The target is an HTH MarR-type domain-containing protein from Candidatus Thorarchaeota, and the sequence used here may represent just one of its domains.

Target sequence: MKVGTLARSAVLVLDRLVSEGPLTPNQLAKKSNLAPRTVAHALSQLRKYRLCKRQANLMDMRMPLYYANLDRLTEFEIDPNQLRFEQRLYFRIV

Its binding site spans helices and loops, mixing hydrophobic side chains with acidic ones. The binder is a helical minibinder of 80 residues.

Starting sequence: DEDEDLLAEVADELDEEVPEKALDMLLVVLRALLKLAKKSKRARRRAKRKLRRYLRRNAKYIPRKRARRAMREFERYVDQ

Predicted structure:
């Protein structure tokens, strides 16, 4: 299965989830030094490709926890066409 | 840490031959598989299989010779 374009922020968020997950979006914004809107966008991309999962946060049901989907991390192929058209999305990966 | 030393070594070997974006994602995958490999002997075998499969799927951007070397380095590291 090919994964389309991931923004650099999505790669950074994914890396943080691998290293320190599960995390809330607020924790991701703080730890990755990203704006909350940027984190929300990154998580939306990661969810689209099933690279992360969401679970209930019993401490705050309004702020779900996210974690990396380790089974899916090795199932994608980088899209070569997206690598050539990354002017708007600085770092594109599968 | 020793994990980061392995990742740095792989990055140095591939930096000139692999597009930056493909290398960045490979390093995320490697970090995740190192974490998996530490859980059990079964998880270690699974991590090796997953890395081999990932490298095959992305052979267009990760030269075959370098992928084999990275695979051997990974296996040696996790088997210690």
């Amino acid at each position: 299965m090919k994964v389309g374009t991931l923004a650099r922020s999505a790669v950074l968020v994914l890396d943080r989830l691998v290293s320190e997950g599960p995390l809330t979006p607020n924790q991701l914004a703080k730890k990755s030094n990203l704006a909350p809107r940027t984190v929300a966008h990154a998580l939306s991309q990661l969810r689209k490709y099933r690279l992360c999962k969401r679970q209930a946060n019993l401490m705050d049901m309004r702020m779900p926890l996210y974690y990396a989907n380790l089974d899916r991390l090795t199932e994608f192929e980088i899209d070569p066409n997206q690598l050539r058209f990354e002017q708007r999305l600085y770092f594109r990966i599968v | 840490d020793e994990d980061e030393d392995l990742l740095a070594e792989v990055a140095d070997e591939l930096d000139e031959e692999v597009p930056e974006k493909a290398l960045d994602m490979l390093l995320v995958v490697l970090r995740a598989l190192l974490k998996l490999a530490k859980k059990s002997k079964r998880a270690r075998r699974r991590a090796k299989r997953k890395l081999r499969r990932y490298l095959r799927r992305n052979a267009k951007y990760i030269p075959r010779k370098r992928a084999r070397r990275a695979m051997r380095e990974f296996e040696r590291y996790v088997d210690q």

At the outset, binder helix 2 lies against target L14, D15 and V18, while helix 3 and the following loop run along the target from D71 to P80. All structures and binding outcomes here come from computational prediction, and none has been measured. Each variant is built on the best design so far, called the incumbent, and compared with it.

## Variant 1: K21W

K21W, compared with the starting design, is predicted to reduce affinity for the target. Binder K21, in helix 2, rests against target L83 and E86. Lysine suits such neighbors, offering a hydrocarbon stem to leucine and a positive charge near glutamate. With tryptophan, the binder cannot be placed reliably on the target. The bulky indole may fit poorly, but there are no dependable contacts to confirm this. The starting design remains the incumbent.

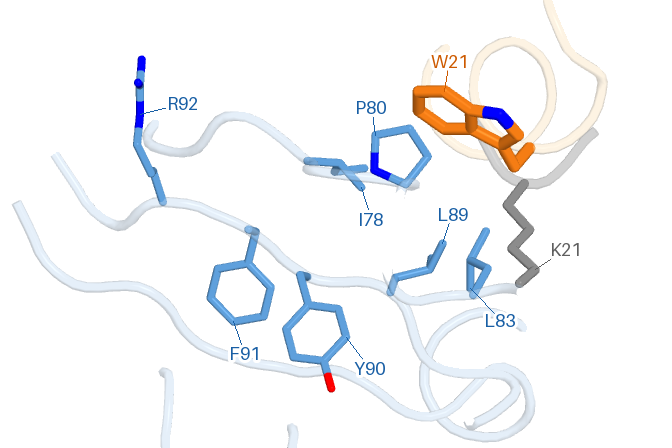
K21W, with the old side chain in gray, the new one in orange, and target residues including I78, L83 and Y90 in blue. Here and below, any dashes link polar atoms that lie close in one sampled model; a bond that most other predictions lack is treated as absent in the text.

## Variant 2: M25T/K35L/K50I

M25T/K35L/K50I weakens predicted binding. In the incumbent's helix 2, M25 touches target L14 and F76, and K35 hydrogen-bonds to the backbone of target V18. In helix 3, K50 forms a salt bridge with target D71 and leans on T74. The replacements shorten a hydrophobic side chain and remove two charged amino groups, and no reliable complex emerges. Any of the three could be responsible, and none is kept.

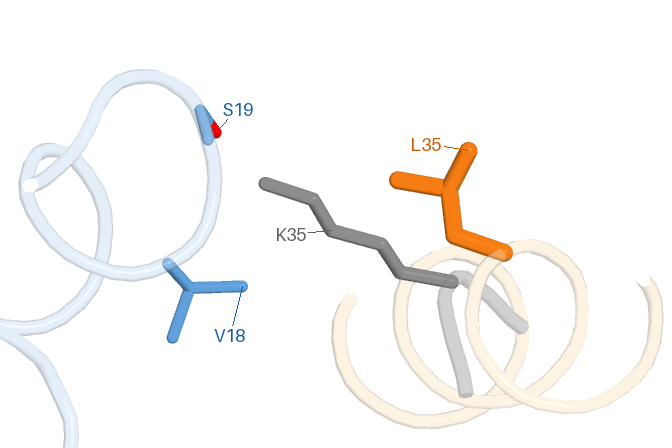
K35L beside target V18 and S19, with the variant superimposed on the earlier design's pose.

## Variant 3: R31V

After R31V, binding to the target is expected to be reduced. Binder R31 reaches from helix 2 to pair with target D15 and also lies against V18. Valine is too short to copy that reach and has no charge to offer the aspartate. Losing the salt bridge is a plausible cause, although the variant's placement is too uncertain to show it. Arginine stays.

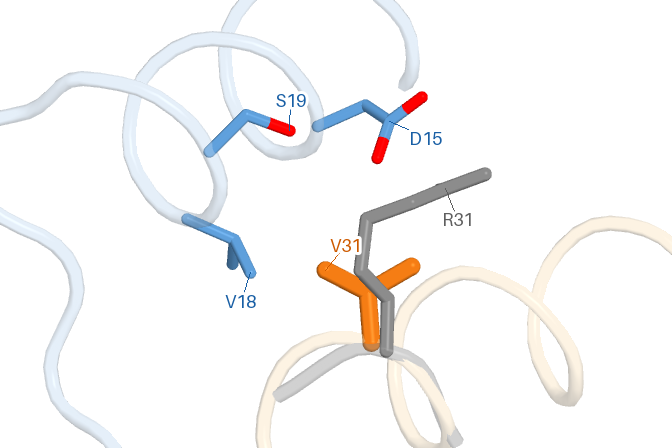
R31V near target D15, V18 and S19, overlaid on the earlier design's pose.

## Variant 4: K21F

Relative to the incumbent, K21F makes the design a far better binder in the prediction. Where lysine met target L83 and E86, phenylalanine keeps E86 and reaches the hydrophobic target residues L6, V11 and I78. Covering this surface with a nonpolar ring probably costs less than holding a charge near it. Since tryptophan fared poorly here, size or shape seems to matter as well. The K21F variant becomes the incumbent.

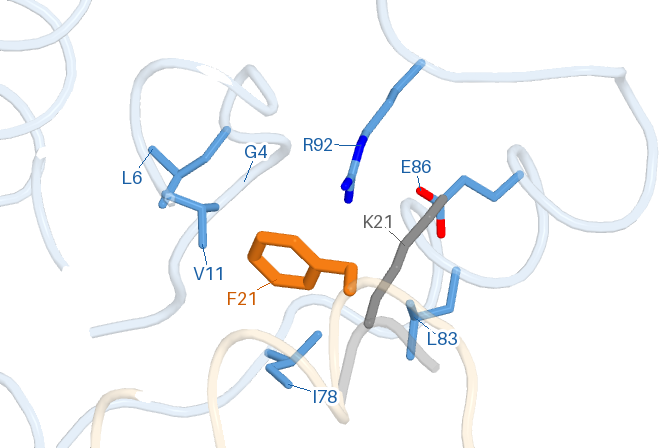
K21F among target L6, V11, I78, L83 and E86.

## Variant 5: F21W/N58W/Y61W

F21W/N58W/Y61W is computed to be unfavorable for binding. Binder W21 leaves the target's L6, V11 and I78 patch for P80 and L89. In helix 3, W58 still touches target I78 but lacks asparagine's hydrogen bonds to the F76 and I78 backbone. In the binder's loop, W61 retains only target P80, where tyrosine also met I78 and L83. Binder M25 shifts from target F76 to I78 too.

Larger rings apparently bring no better fit, though their separate effects cannot be resolved. The incumbent is unchanged.

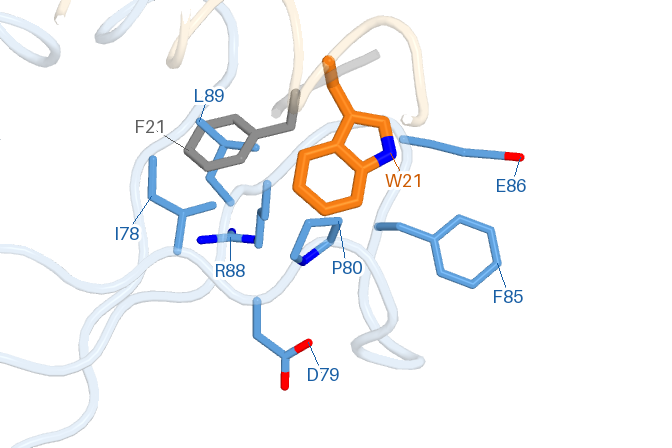
F21W with target I78, P80, E86 and L89.

## Variant 6: R42K

R42K, compared with the incumbent, is predicted to preserve affinity. Position 42 lies in binder helix 3, and neither side chain makes a lasting contact with the target. Exchanging one positive residue for another away from the interface would be expected to matter little. The replacement is not carried forward.

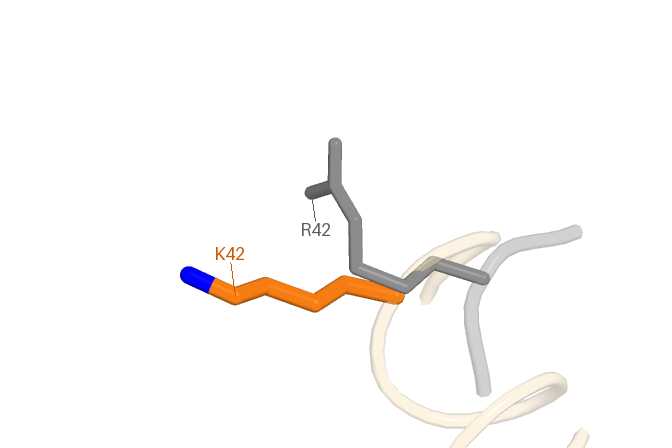
R42K, with no target residue near enough to draw.

## Variant 7: F21M/V28A/K50Y

F21M/V28A/K50Y greatly weakens modelled binding. On the binder, methionine replaces the rigid F21 ring with a flexible chain, and alanine trims V28, which sat against target L14 and D15. Tyrosine cannot reproduce the salt bridge from binder K50 to target D71. The variant has no dependable docking arrangement. Disturbing several parts of the interface together may explain the size of the loss, but no single replacement can be blamed. All are discarded.

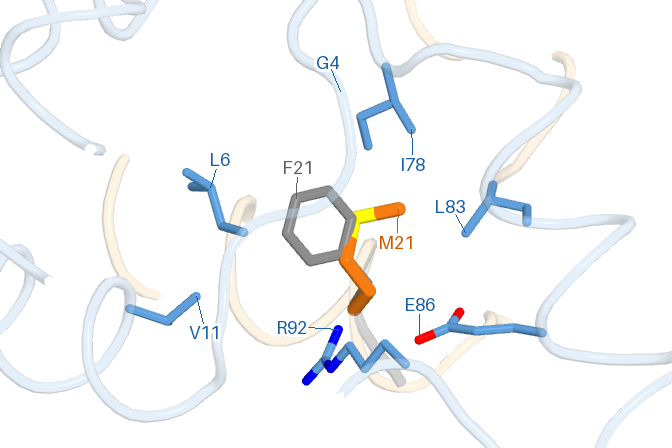
F21M near target L6, V11 and I78, with the variant placed on the earlier design's pose.

## Variant 8: F21Q

Binding after F21Q is predicted to be reduced. Glutamine gives up the ring's packing against target L6, V11 and I78 and only grazes L83, E86 and Q87. Elsewhere, binder P19 loses target L83, and binder N58 stops packing against target I78, which binder M25 now reaches. A polar amide is probably a poor partner for this hydrophobic patch, so F21 is retained.

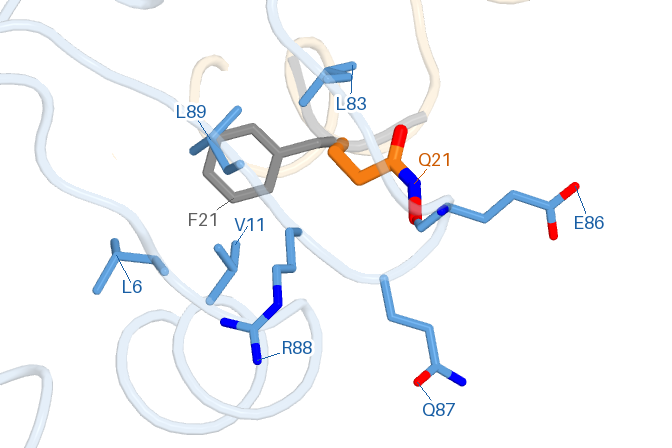
F21Q with target L6, V11, L83, E86 and Q87.

## Variant 9: N58F

Relative to the incumbent, N58F gives a poorer predicted binder. The amide of binder N58 hydrogen-bonds to the target backbone at F76 and I78. Phenylalanine lies against target I78 and P80 but cannot make those bonds. Binder helix 2 is also affected: M25 loses target F76, A32 loses target V18, and R31 loses its hydrogen bond to target S19. This stretch of target backbone seems to prefer a small polar partner to extra hydrophobic bulk. N58 stays.

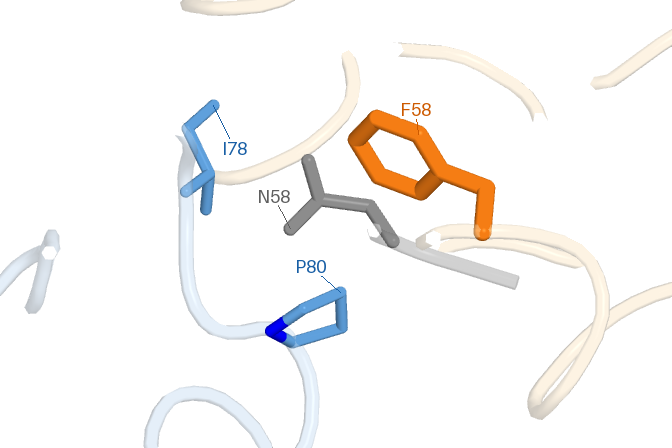
N58F beside target I78 and P80, with the old binder superimposed on the new pose.

## Variant 10: V28D

V28D is strongly unfavorable for computed binding. Binder V28 sits against target L14 and D15. An aspartate there would bring negative charge next to both a hydrophobic leucine and another aspartate. The cost of shedding water, together with charge repulsion, is a likely explanation, although no trustworthy complex is available to inspect. Valine is kept.

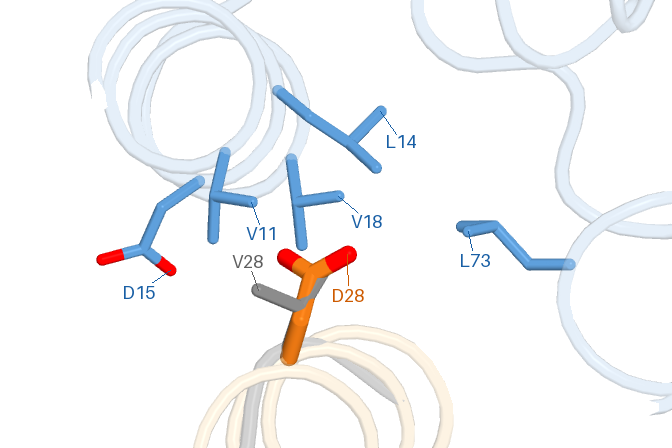
V28D among target V11, L14, D15 and L73, overlaid on the earlier design's pose.

## Variant 11: Y61V

Y61V, compared with the incumbent, is predicted to enhance affinity. From the binder loop after helix 3, valine touches the same target residues as tyrosine: I78, P80 and L83. The differences appear elsewhere. Binder F21 gains target T5, and binder R57 gains a hydrogen bond to the backbone of target E75, while binder N58 loses its packing against target I78.

A compact hydrophobic side chain may cover this surface adequately while letting its neighbors settle. The new incumbent carries K21F/Y61V.

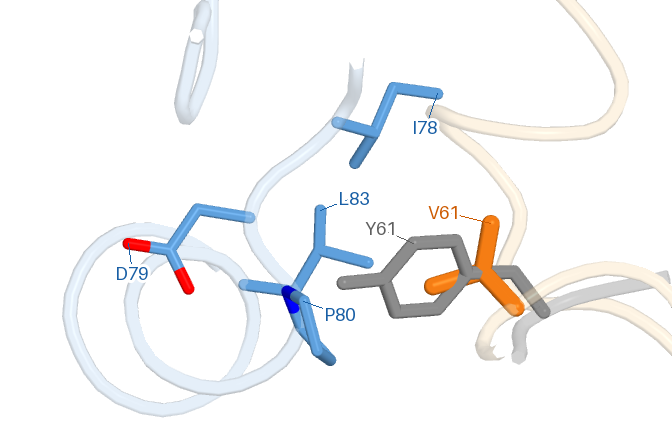
Y61V with target I78, D79, P80 and L83.

## Variant 12: Y54Q

Y54Q weakens predicted binding. In binder helix 3, Y54 rests on target T74 and F76. Glutamine keeps T74 but trades the packing against F76 for a hydrogen bond to its backbone. Meanwhile, binder F21 moves from target T5, L6 and I78 toward R8, Q87 and R88. The new hydrogen bond apparently does not repay the lost aromatic packing and the accompanying shift. Tyrosine is retained.

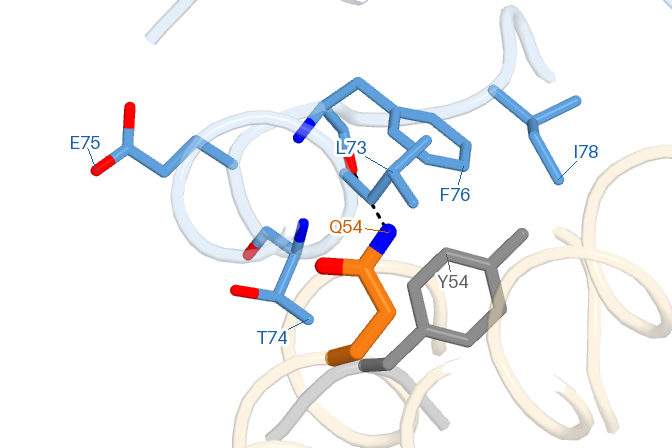
Y54Q beside target T74, E75 and F76.

## Variant 13: L30I

After L30I, modelled binding is essentially unchanged. Although position 30 belongs to binder helix 2, neither leucine nor isoleucine engages the target consistently. The two have the same size and similar hydrophobicity, which fits the neutral result. The incumbent keeps L30.

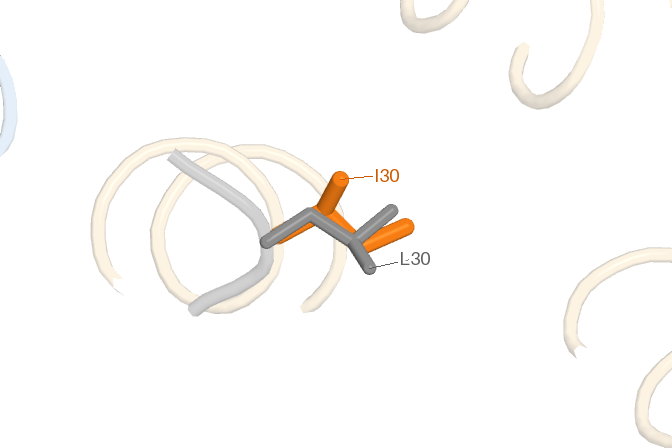
L30I, with no target residue within drawing range.

## Variant 14: A22V/D24F/K35R

Relative to the incumbent, A22V/D24F/K35R is expected to make a poorer binder. All three positions are in binder helix 2. V22 packs against target I78 and L83, where alanine only brushed I78. Binder R35 preserves lysine's hydrogen bonds to the backbone of target V18 and S19 and adds packing there. Binder F24 touches target R8 but cannot form aspartate's salt bridge with it, and binder R57 loses contact with target E77.

The lost charge pair may outweigh the added packing, but these replacements are not tested separately. None is adopted.

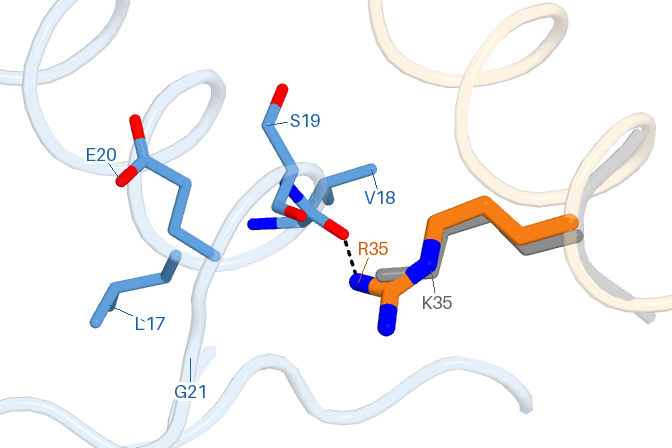
K35R with target L17, V18, S19 and E20.

## Variant 15: F21L

F21L has no appreciable effect on predicted binding. In the incumbent, F21 contacts target T5, L6, V11, I78, L83 and Y90, whereas leucine merely skims target R8 and V11. The contacts do not explain why the two fare alike. The comparison with glutamine suggests that hydrophobic character matters, while an aromatic ring may be dispensable. With no gain from leucine, F21 stays.

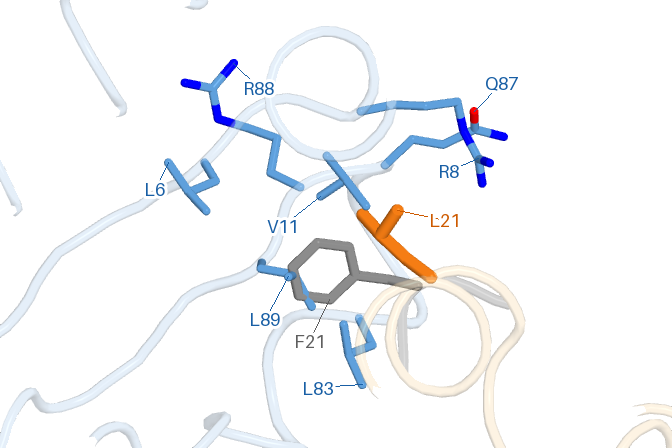
F21L near target L6, R8, V11 and L83.

## Variant 16: L6F/V10I/E20P

L6F/V10I/E20P, compared with the incumbent, is predicted to enhance affinity. Binder positions 6 and 10, in helix 1, have no persistent target contact before or after. In helix 2, P20 keeps glutamate's contact with target Y90 but gives up its salt bridge to target R8. Binder D24 gains packing against target Y90 and a hydrogen bond to the backbone of target I93.

Proline may stiffen the start of helix 2, and the larger helix 1 side chains may adjust the binder's internal packing. The credit cannot be divided, and all three pass into the new incumbent.

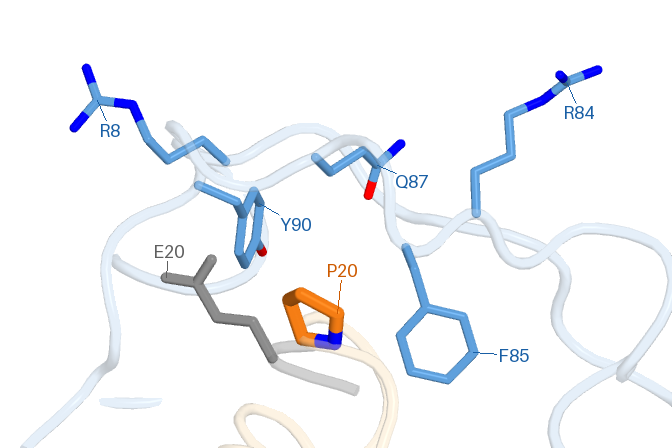
E20P with target R8, Q87 and Y90.

## Variant 17: M25T

M25T sharply weakens computed binding. Binder M25 spans target L14 and F76, while threonine touches F76 and I78 and no longer reaches L14. Farther away, binder D15 loses its salt bridge with target R92, and binder F21 loses target G4 and T5. Threonine is short, polar and less suited to a helix, so it probably fills this hydrophobic space poorly. It may also have contributed to the result of variant 2. Methionine stays.

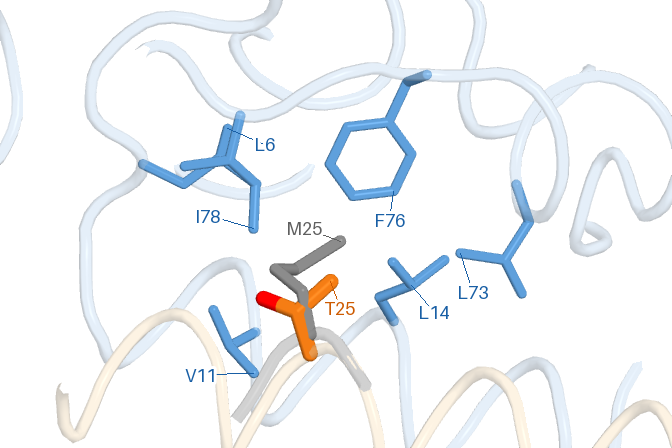
M25T among target L14, L73, F76 and I78.

## Variant 18: Y77F

Binding after Y77F is predicted to remain about the same. The replacement removes a hydroxyl group in binder helix 4, where neither residue holds a stable contact with the target. Binder F21 loses its contact with target G4, at no evident cost. The incumbent is retained.

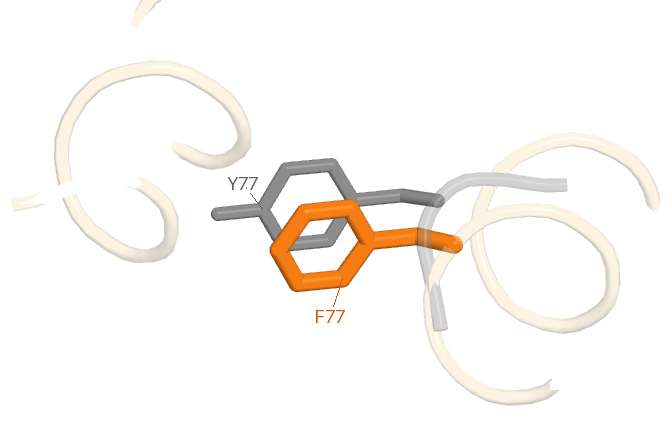
Y77F, with no target residue close enough to show.

## What the target wants from a binder

The best design overall is variant 16, which carries L6F/V10I/E20P/K21F/Y61V relative to the start. It is predicted to bind far better than the starting design, and its interface is modelled with confidence.

Final sequence: DEDEDFLAEIADELDEEVPPFALDMLLVVLRALLKLAKKSKRARRRAKRKLRRYLRRNAKVIPRKRARRAMREFERYVDQ

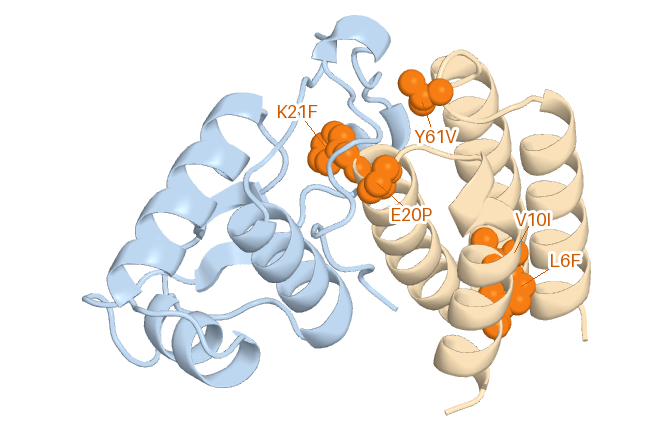
The whole final complex, with the target in pale blue, the binder in pale orange, and side chains that differ from the start as orange spheres.

The predictions favor well-fitted hydrophobic side chains along binder helix 2. Position 21 does well with phenylalanine against target L6, V11, I78 and L83, and leucine fares comparably. Position 25 favors the long methionine between target L14 and F76, and position 28 favors valine beside target L14 and D15. Farther along the binder, aromatic Y54 suits target T74 and F76, while compact V61 suits target I78, P80 and L83.

Around this packing, the predictions favor keeping polar partners, particularly binder R31 for target D15 and binder N58 for the target backbone at F76 and I78. The final model also pairs binder R46 and K50 with target D71, binder D12 and D15 with target R92, and binder K35 with the backbone of target V18 and S19, although no variant isolates their contributions. Binder F6, I10 and P20 are supported only as a group.

The choices to avoid, according to these predictions, are lysine, glutamine or tryptophan at binder position 21, threonine at 25, negative charge at 28, glutamine at 54, and hydrophobic replacements that remove the polar interactions at 31 or 58. Conservative replacements at the noncontacting positions 30, 42 and 77 leave predicted binding about where it was.